# Antibody substitutions against a TfoX N-terminal domain-containing protein

The target is a TfoX N-terminal domain-containing protein: MPYTEATIQRIREILQQKGADFYEKAMFGGICFMVDDKMLCACKIDKDTKEDRLMCRLSPQASEEALKQDGITPMDFTGKSMKGYIYVEAAAFASTRDLNHWLQLCLDYNPLAKASKKAK

The starting antibody Fv, with each chain numbered sequentially: VH: EVQLVQSGAEVKKPGSSVKVSCKASGGSLRDYTDSWVRQAPGQGLEWMGVINLYFDVTNYAQKFQGRVTITADESTSTAYMELSSLRSEDTAVYYCARGHLAYNLNFLQYWGQGTLVTVSS VL: NFMLTQPHSVSESPGKTVTISCTRSSGSISSDYVQWYQQRPGSAPTTVIYEDNKRPSGVPDRFSGSIDSSSNSASLTISGLKTEDEADYYCQSQKNHKLFLVFGGGTKLTVL

Here is the predicted structure of the unmutated complex.
Amino acid sequence: MPYTEATIQRIREILQQKGADFYEKAMFGGICFMVDDKMLCACKIDKDTKEDRLMCRLSPQASEEALKQDGITPMDFTGKSMKGYIYVEAAAFASTRDLNHWLQLCLDYNPLAKASKKAK
Amino acid sequence: EVQLVQSGAEVKKPGSSVKVSCKASGGSLRDYTDSWVRQAPGQGLEWMGVINLYFDVTNYAQKFQGRVTITADESTSTAYMELSSLRSEDTAVYYCARGHLAYNLNFLQYWGQGTLVTVSS
Amino acid sequence: NFMLTQPHSVSESPGKTVTISCTRSSGSISSDYVQWYQQRPGSAPTTVIYEDNKRPSGVPDRFSGSIDSSSNSASLTISGLKTEDEADYYCQSQKNHKLFLVFGGGTKLTVL
């Protein structure tokens, strides 16, 4: 799979410590962490940097604040930013404190996020 | 294994519209990216646009912006491509193609059989 | 925007090896994944290579894909050519990781 197993294990451990009920699904050329059948975050190796990169689903407000930080970019599949979706570069989640921060922001938004239809 | 079945050939007059359907055997449309690609007689493949239901986005090649609309009906596992203001240059075989979201978003894994659209006066 | 340039045609004898090139006009070929599609006359395209060098299930291992950053190109290599390999071949990439596809002009492979 096009991601670092160590990074996936770091995410698993933090989500377990936070008591999240999650499962993993292969998506977007990487791995997606699902909570309440909604995407929480995803991870894959970025082809340009050769490092793991997170895709995080945040509230519009939290994503707007996050985009002011180094190593945070908008998700723009169509050439326009998709509100609430950001990319987090490896340096921005290198420490456990930083990774914990991003995952908590994802968990804070997840109950409010619109569900896509069942993942079947 | 996914099979994509498209609607039948159509003959259209200039200035009219055509709507081509693409129905998949099984699976959820939300697990796929659905792209439309055309091929004029004796010519190469030309990408027209894409729909992705998971992110609720569409994107169109600039050449077709304003004339093409791609939609989907998840209840019937069917995607549609509508091309308006037809002209003779739009005579082509129109393909739908889908890639599973487990892969990169621009991989066209499965292809429909093609729909010939002929535009003549 | 960029273009993908392929030779118009290539030919080779059964049992031999052929390589079809796909050169990117601007930006790096390595920045985005390259796919290869086969189209036999009168048929829809099918995938023979995805993500630069991977084969879908059912595609024989005599089909291989590669990337050459120095020439800014991708290549499809077919070894042990069979007459059934006679087809048009298209490379395809994407614009800067976006939902925007770019096709090469296509290469007609003749097996003589």
């Amino acid at each position: 799979m096009p991601y670092t197993e160590a990074t996936i294990q770091r995410i698993r451990e933090i989500l377990q410590q936070k008591g999240a009920d999650f499962y993993e699904k292969a998506m977007f050329g990487g791995i997606c962490f699902m909570v309440d059948d909604k995407m929480l975050c995803a991870c894959k190796i970025d082809k340009d940097t050769k490092e793991d990169r997170l895709m995080c689903r945040l509230s519009p407000q939290a994503s707007e604040e996050a985009l002011k930080q180094d190593g945070i970019t908008p998700m723009d599949f169509t050439g326009k930013s998709m509100k609430g979706y950001i990319y987090v570069e490896a340096a921005a989640f290198a420490s456990t404190r930083d990774l914990n921060h991003w995952l908590q922001l994802c968990l804070d938004y997840n109950p409010l996020a619109k569900a896509s239809k069942k993942a079947k | 294994e996914v099979q994509l079945v498209q609607s039948g050939a159509e003959v259209k007059k200039p200035g009219s519209s055509v709507k081509v359907s693409c129905k998949a055997s099984g699976g959820s449309l939300r697990d796929y990216t659905d792209s439309w690609v055309r091929q004029a007689p004796g010519q190469g493949l030309e990408w027209m646009g894409v729909i992705n239901l998971y992110f609720d986005v569409t994107n169109y090649a600039q050449k077709f912006q304003g004339r093409v609309t791609i939609t989907a009906d998840e209840s019937t596992s069917t995607a549609y491509m509508e091309l308006s203001s037809l002209r003779s240059e739009d005579t082509a075989v129109y393909y739908c193609a889908r890639g599973h979201l487990a892969y990169n978003l621009n991989f066209l894994q499965y292809w429909g059989q093609g729909t010939l659209v002929t535009v003549s006066s | 925007n960029f273009m993908l340039t392929q030779p118009h045609s290539v030919s080779e004898s059964p049992g031999k090896t052929v390589t079809i090139s796909c050169t990117r006009s601007s930006g790096s070929i390595s920045s985005d994944y390259v796919q290869w599609y086969q189209q036999r006359p009168g048929s829809a395209p099918t995938t023979v290579i995805y993500e630069d060098n991977k084969r879908p299930s059912g595609v024989p291992d005599r089909f291989s894909g590669s990337i050459d950053s120095s020439s800014n190109s991708a290549s499809l290599t077919i070894s042990g050519l069979k007459t059934e390999d006679e087809a048009d071949y298209y490379c395809q990439s994407q614009k800067n990781h976006k939902l925007f596809l770019v096709f090469g002009g296509g290469t007609k492979l003749t097996v003589l």

Every structure and every effect on binding described here is computed, not measured.

## Light CDR3 and the heavy CDR2 and CDR3 loops

What does light H97R do to the starting design?

It is predicted to boost binding and becomes the incumbent, the design to beat. Light His97 hydrogen-bonds to target Asp48, whereas arginine forms salt bridges with target Asp46 and Asp48. A long, positive side chain appears to suit this acidic patch, despite the like charge of target Arg53 nearby. Elsewhere, heavy Val57 loses contact with target Thr78.

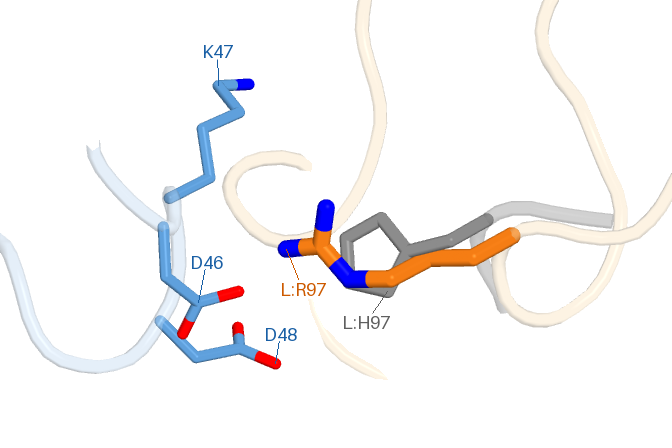
Light H97R, with the old side chain in gray, the new one in orange, and target Asp46, Lys47 and Asp48 in blue. The close-ups each come from a single predicted structure, whose polar contacts are dashed; only those that persist from model to model count as bonds in the text.

How do heavy Y54F and light K98R fare together?

The pair comes out ahead in the prediction, and both are kept. Without its hydroxyl, heavy residue 54 rests against target Met27 and Met39 instead of Met27, Phe28 and Ser116. Light Arg98 preserves lysine's salt bridge to target Asp76 and its contact with Phe77, and also reaches Gly79. Heavy Asp31 now pairs with target Lys25, and heavy Phe55 meets target Met39. A nonpolar ring plausibly suits the methionines, but neither substitution can be credited alone.

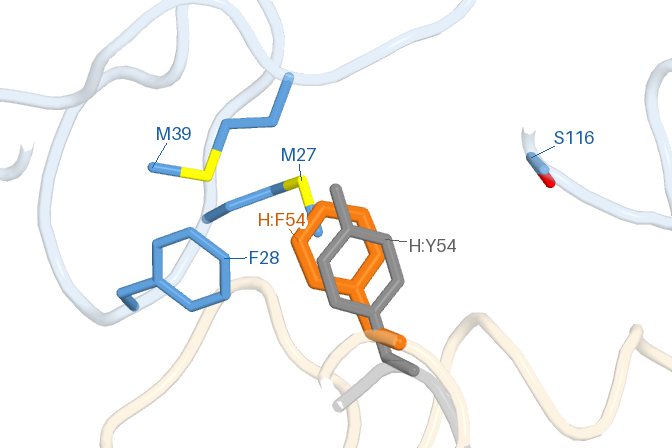
Heavy Y54F beside target Met27, Phe28, Met39 and Ser116.

What follows from heavy A102K with light D32S?

The modelled interaction gets stronger, so both join the incumbent. Heavy Lys102 does what alanine does, touching target Ala26 and bonding backbone to backbone with Gly29. Light Asp32 only grazes target Lys47, while Ser32 makes a backbone hydrogen bond to it. Light Arg97 gains a salt bridge to target Glu89, and light Ser31 loses its hydrogen bond to target Asp48. The new contacts lie on the light chain, though this round does not isolate the cause.

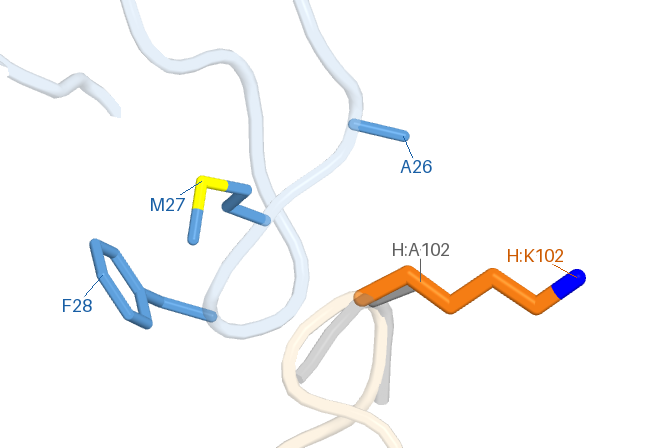
Heavy A102K beside target Ala26, Met27 and Phe28.

What happens with heavy Y103W and light R97W?

This design scores below the incumbent and is set aside. Heavy Trp103 makes a backbone hydrogen bond with target Gly29, which tyrosine only brushes in the incumbent. Light Trp97 lies against target Lys44, Asp46, Arg53, Met55 and Tyr87 and hydrogen-bonds to Asp46, but arginine's salt bridges to Asp46 and Glu89 are gone. Broader packing may not repay the lost charge pairing, although the heavy substitution could also contribute.

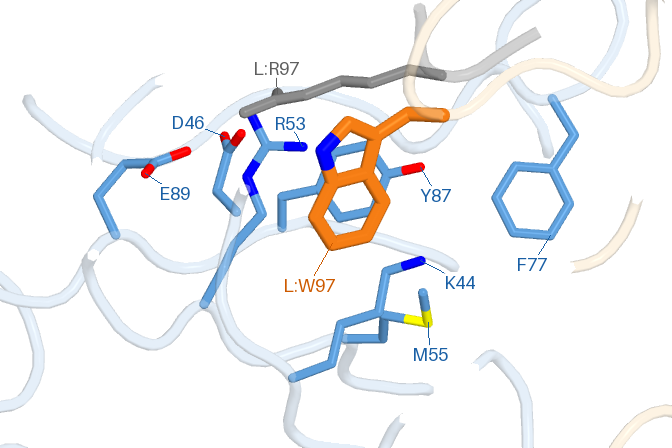
Light R97W among target Lys44, Asp46, Arg53, Met55, Tyr87 and Glu89.

How does heavy F54Q compare with the incumbent?

It is a poorer predicted binder, and phenylalanine stays. Glutamine still reaches target Met27 and Met39 but misses Phe28, and heavy Leu101 loses contact with target Met27. This hydrophobic patch probably prefers an aromatic ring to a flexible amide that is costly to remove from water.

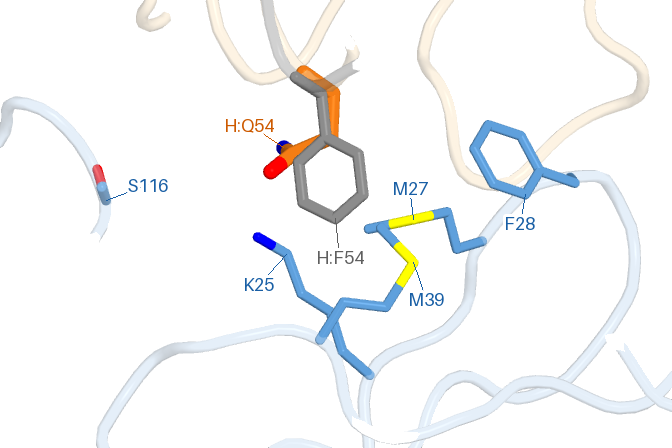
Heavy F54Q with target Lys25, Met27, Phe28, Met39 and Ser116.

What is the effect of light L99V?

It is predicted to diminish binding, so leucine is retained. Both residues lie against target Phe77 and share a backbone hydrogen bond with it, and heavy Val57 even regains target Thr78. The contacts do not explain the decline; the shorter, beta-branched valine may simply fit less snugly.

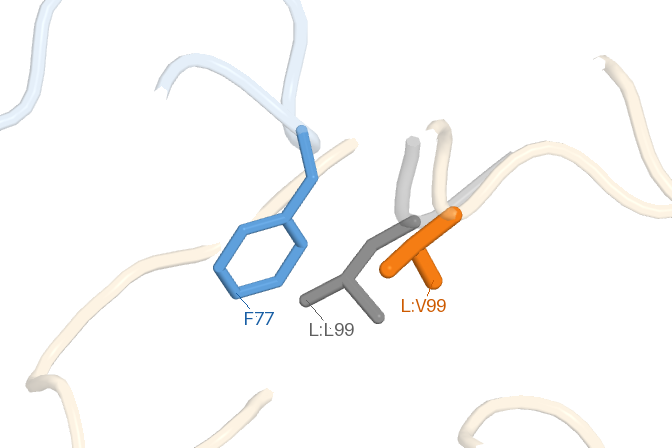
Light L99V next to target Phe77.

Where does light R97Y leave the design?

It comes out far behind in the prediction and is dropped. Tyrosine hydrogen-bonds to target Asp46 and the backbone of Lys47, giving up arginine's salt bridges to Asp46 and Glu89 and its contact with Tyr87. A new salt bridge between heavy Asp56 and target Lys114 does not rescue it. Together with the histidine and tryptophan variants, this lone substitution suggests that positive charge matters at light position 97.

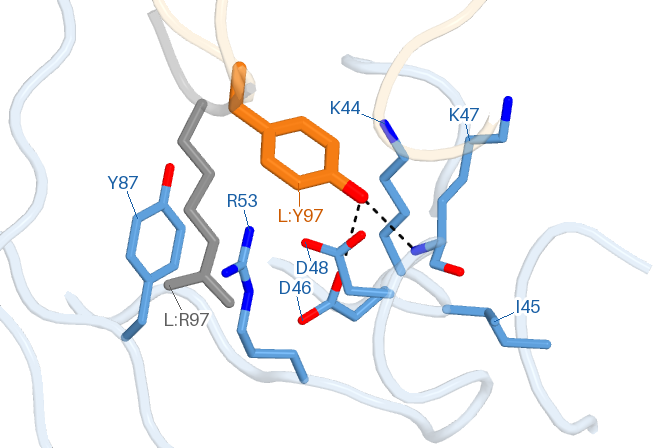
Light R97Y among target Lys44, Asp46, Lys47, Asp48, Arg53 and Tyr87.

## The CDR1 loops and the contacts with target Ala26 and Asp76

What comes of pairing heavy R30E with heavy K102V?

The modelled interaction gets weaker, and neither is kept. Heavy Arg30 only skims target Lys117, and glutamate skims Lys117 and Ala119 without forming a salt bridge. Heavy Val102 keeps the contact with target Ala26 and the backbone bond to Gly29. These contacts reveal neither why the design slips nor which substitution is responsible.

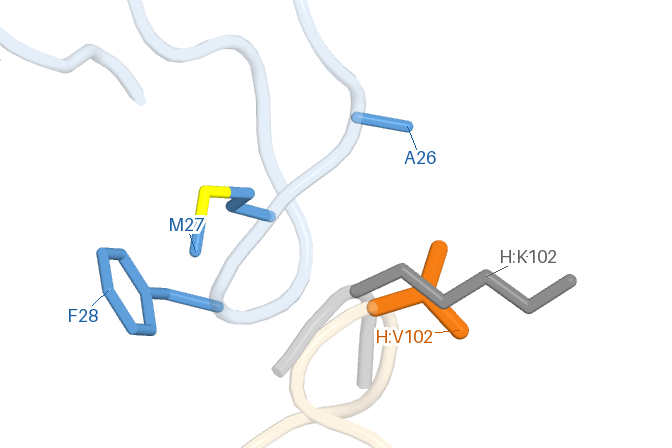
Heavy K102V beside target Ala26, Met27 and Phe28.

How does the prediction respond to light S31Q?

Predicted binding is essentially unchanged, and the incumbent stands. Serine and glutamine alike sit at the fringe of target Lys47 and Asp48, so the longer polar side chain apparently finds nothing more to hold.

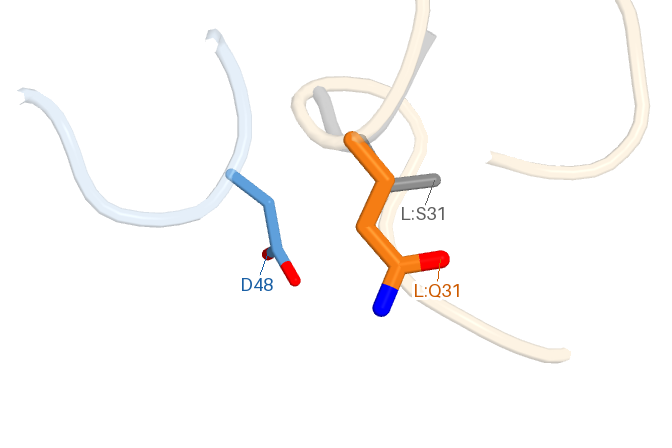
Light S31Q near target Asp48.

What do heavy V57G and light R98K do in combination?

They make a poorer predicted binder and are discarded. Heavy Val57 leans on target Met82, while glycine loses that contact and only grazes Thr78. Light Lys98 keeps the salt bridge to target Asp76, but lacks arginine's hydrogen bond to that residue's backbone and its packing against Asp76, Phe77 and Gly79. Thinner coverage of this target loop at either position could account for the result.

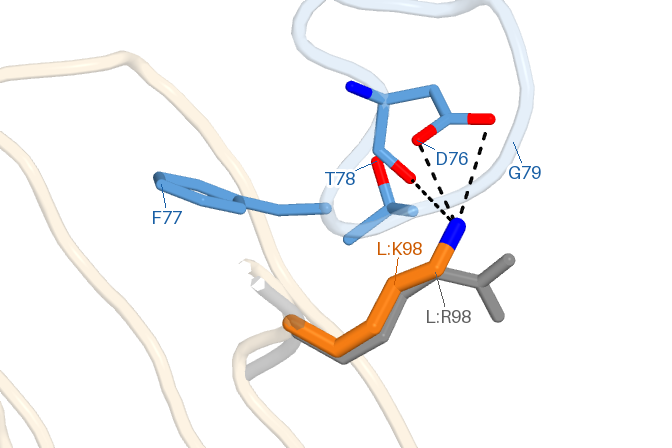
Light R98K with target Asp76, Phe77, Thr78 and Gly79.

How does heavy K102R with light Y33H turn out?

It scores about level with the incumbent, which remains in place. Heavy Arg102 repeats lysine's contacts with target Ala26 and Gly29, and light His33 lies against target Lys47 as tyrosine does. Exchanging one positive side chain and one ring for similar ones seems to preserve both roles.

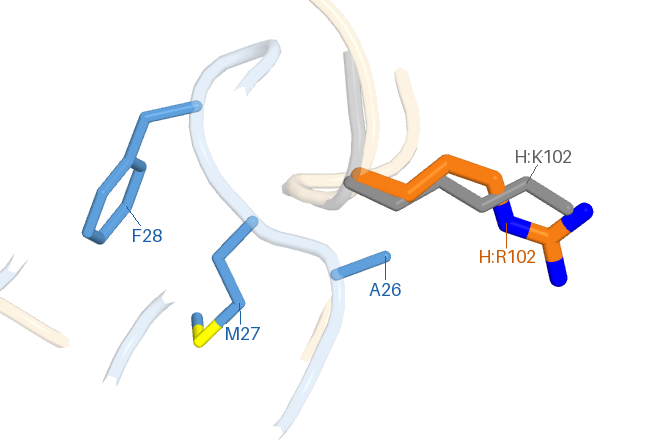
Heavy K102R beside target Ala26, Met27 and Phe28.

What about heavy K102E together with light R98K?

The modelled interaction holds roughly steady, and the pair is not adopted. Despite its reversed charge, heavy Glu102 keeps the contacts with target Ala26 and Gly29. Here light Lys98 loses only target Gly79, retaining Phe77 and the interactions with Asp76. This hints that the earlier decline with light R98K owes something to heavy V57G, though neither is tested alone.

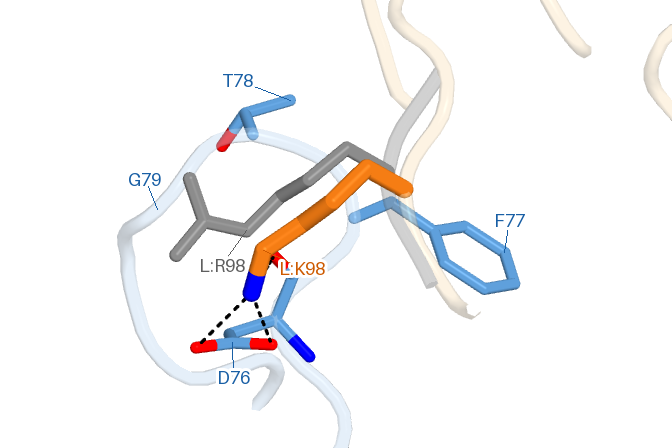
Light R98K alongside target Asp76, Phe77, Thr78 and Gly79.

## Heavy CDR2, heavy CDR3 and the interface rim

What results from heavy F54Y and heavy K102P?

The design scores far below the incumbent and goes no further. Heavy Tyr54 keeps target Met27, Phe28 and Met39 and adds Ser116, while heavy Pro102 retains the contacts with target Ala26 and Gly29. Nothing there explains so large a fall. Proline may strain a loop that binds through its backbone, and the restored hydroxyl may suit the nonpolar patch less well, but the effects cannot be separated.

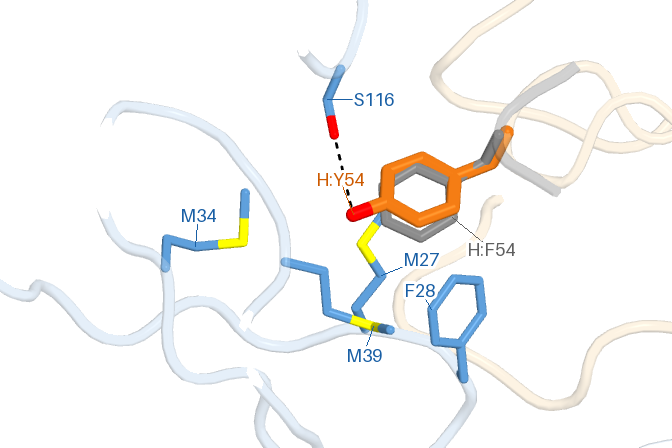
Heavy F54Y with target Met27, Phe28, Met34, Met39 and Ser116.

How do heavy N59S and light S31Y affect the design?

They are predicted to diminish binding, so both are left out. Heavy Ser59 touches target Thr78 as asparagine does, light Tyr31 settles against target Asp48 where serine scarcely reaches, and heavy Val57 also meets target Thr78. The contacts leave the loss unexplained, a reminder that added contact need not improve a prediction.

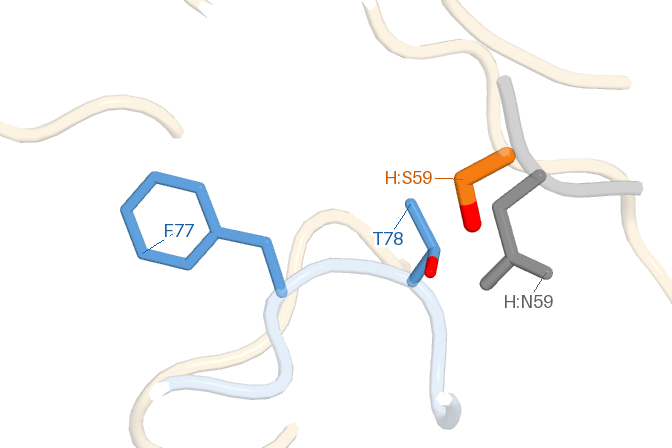
Heavy N59S near target Phe77 and Thr78.

Where do heavy K102E and heavy N104D place the design?

It comes out about even in the prediction, and the incumbent is retained. Heavy Glu102 again preserves the contacts with target Ala26 and Gly29. Heavy Asn104 only brushes target Gly29, whereas aspartate forms a salt bridge with target Lys44. The cost of stripping water from those charges may cancel their attraction.

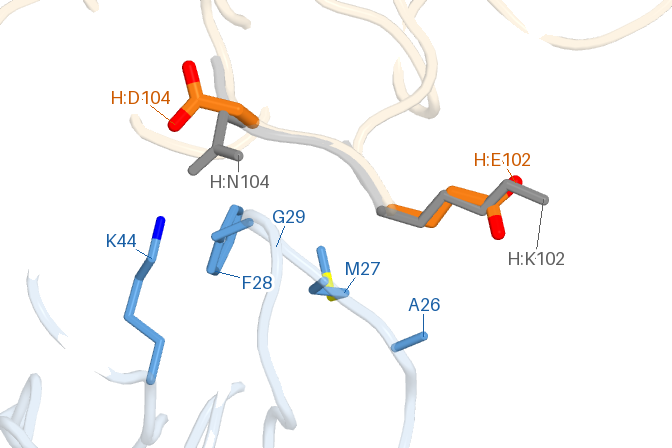
Heavy K102E and N104D with target Ala26, Met27, Phe28, Gly29 and Lys44.

## The whole interface

The best design is the incumbent from the third round, carrying heavy Y54F and A102K with light D32S, H97R and K98R. It is a far better predicted binder than the start, and its interface is modelled with confidence.

Its sequence is: VH: EVQLVQSGAEVKKPGSSVKVSCKASGGSLRDYTDSWVRQAPGQGLEWMGVINLFFDVTNYAQKFQGRVTITADESTSTAYMELSSLRSEDTAVYYCARGHLKYNLNFLQYWGQGTLVTVSS VL: NFMLTQPHSVSESPGKTVTISCTRSSGSISSSYVQWYQQRPGSAPTTVIYEDNKRPSGVPDRFSGSIDSSSNSASLTISGLKTEDEADYYCQSQKNRRLFLVFGGGTKLTVL

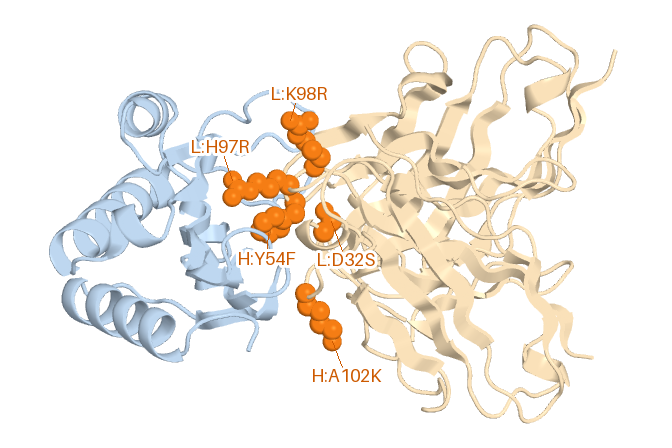
The final complex, with the target in pale blue, the binder in pale orange, and side chains that differ from the start as orange spheres.

The predictions most clearly favor arginine at light position 97, pairing with target Asp46 and Glu89. At heavy position 54 they favor phenylalanine against target Met27, Phe28 and Met39. Along the target loop from Asp76 to Met82, they favor leucine at light 99, a positive side chain at light 98, where only arginine and lysine are compared, and possibly valine at heavy 57.

Several unvaried residues also carry the modelled interface. Heavy Phe55 and Leu105 cover target Phe28 and Phe77, and heavy Leu101 bonds to the backbone of target Phe28. Heavy Asp31 and light Asp52 pair with target Lys25 and Lys47, respectively. Heavy position 102 appears to work largely through its backbone and accepts either charge, though the paired substitutions that put valine or proline there fall behind.

The predictions argue against neutral rings at light 97, glutamine at heavy 54 and shortening light Leu99 to valine. They favor preserving the central charge pairs and hydrophobic packing over adding contacts at the rim.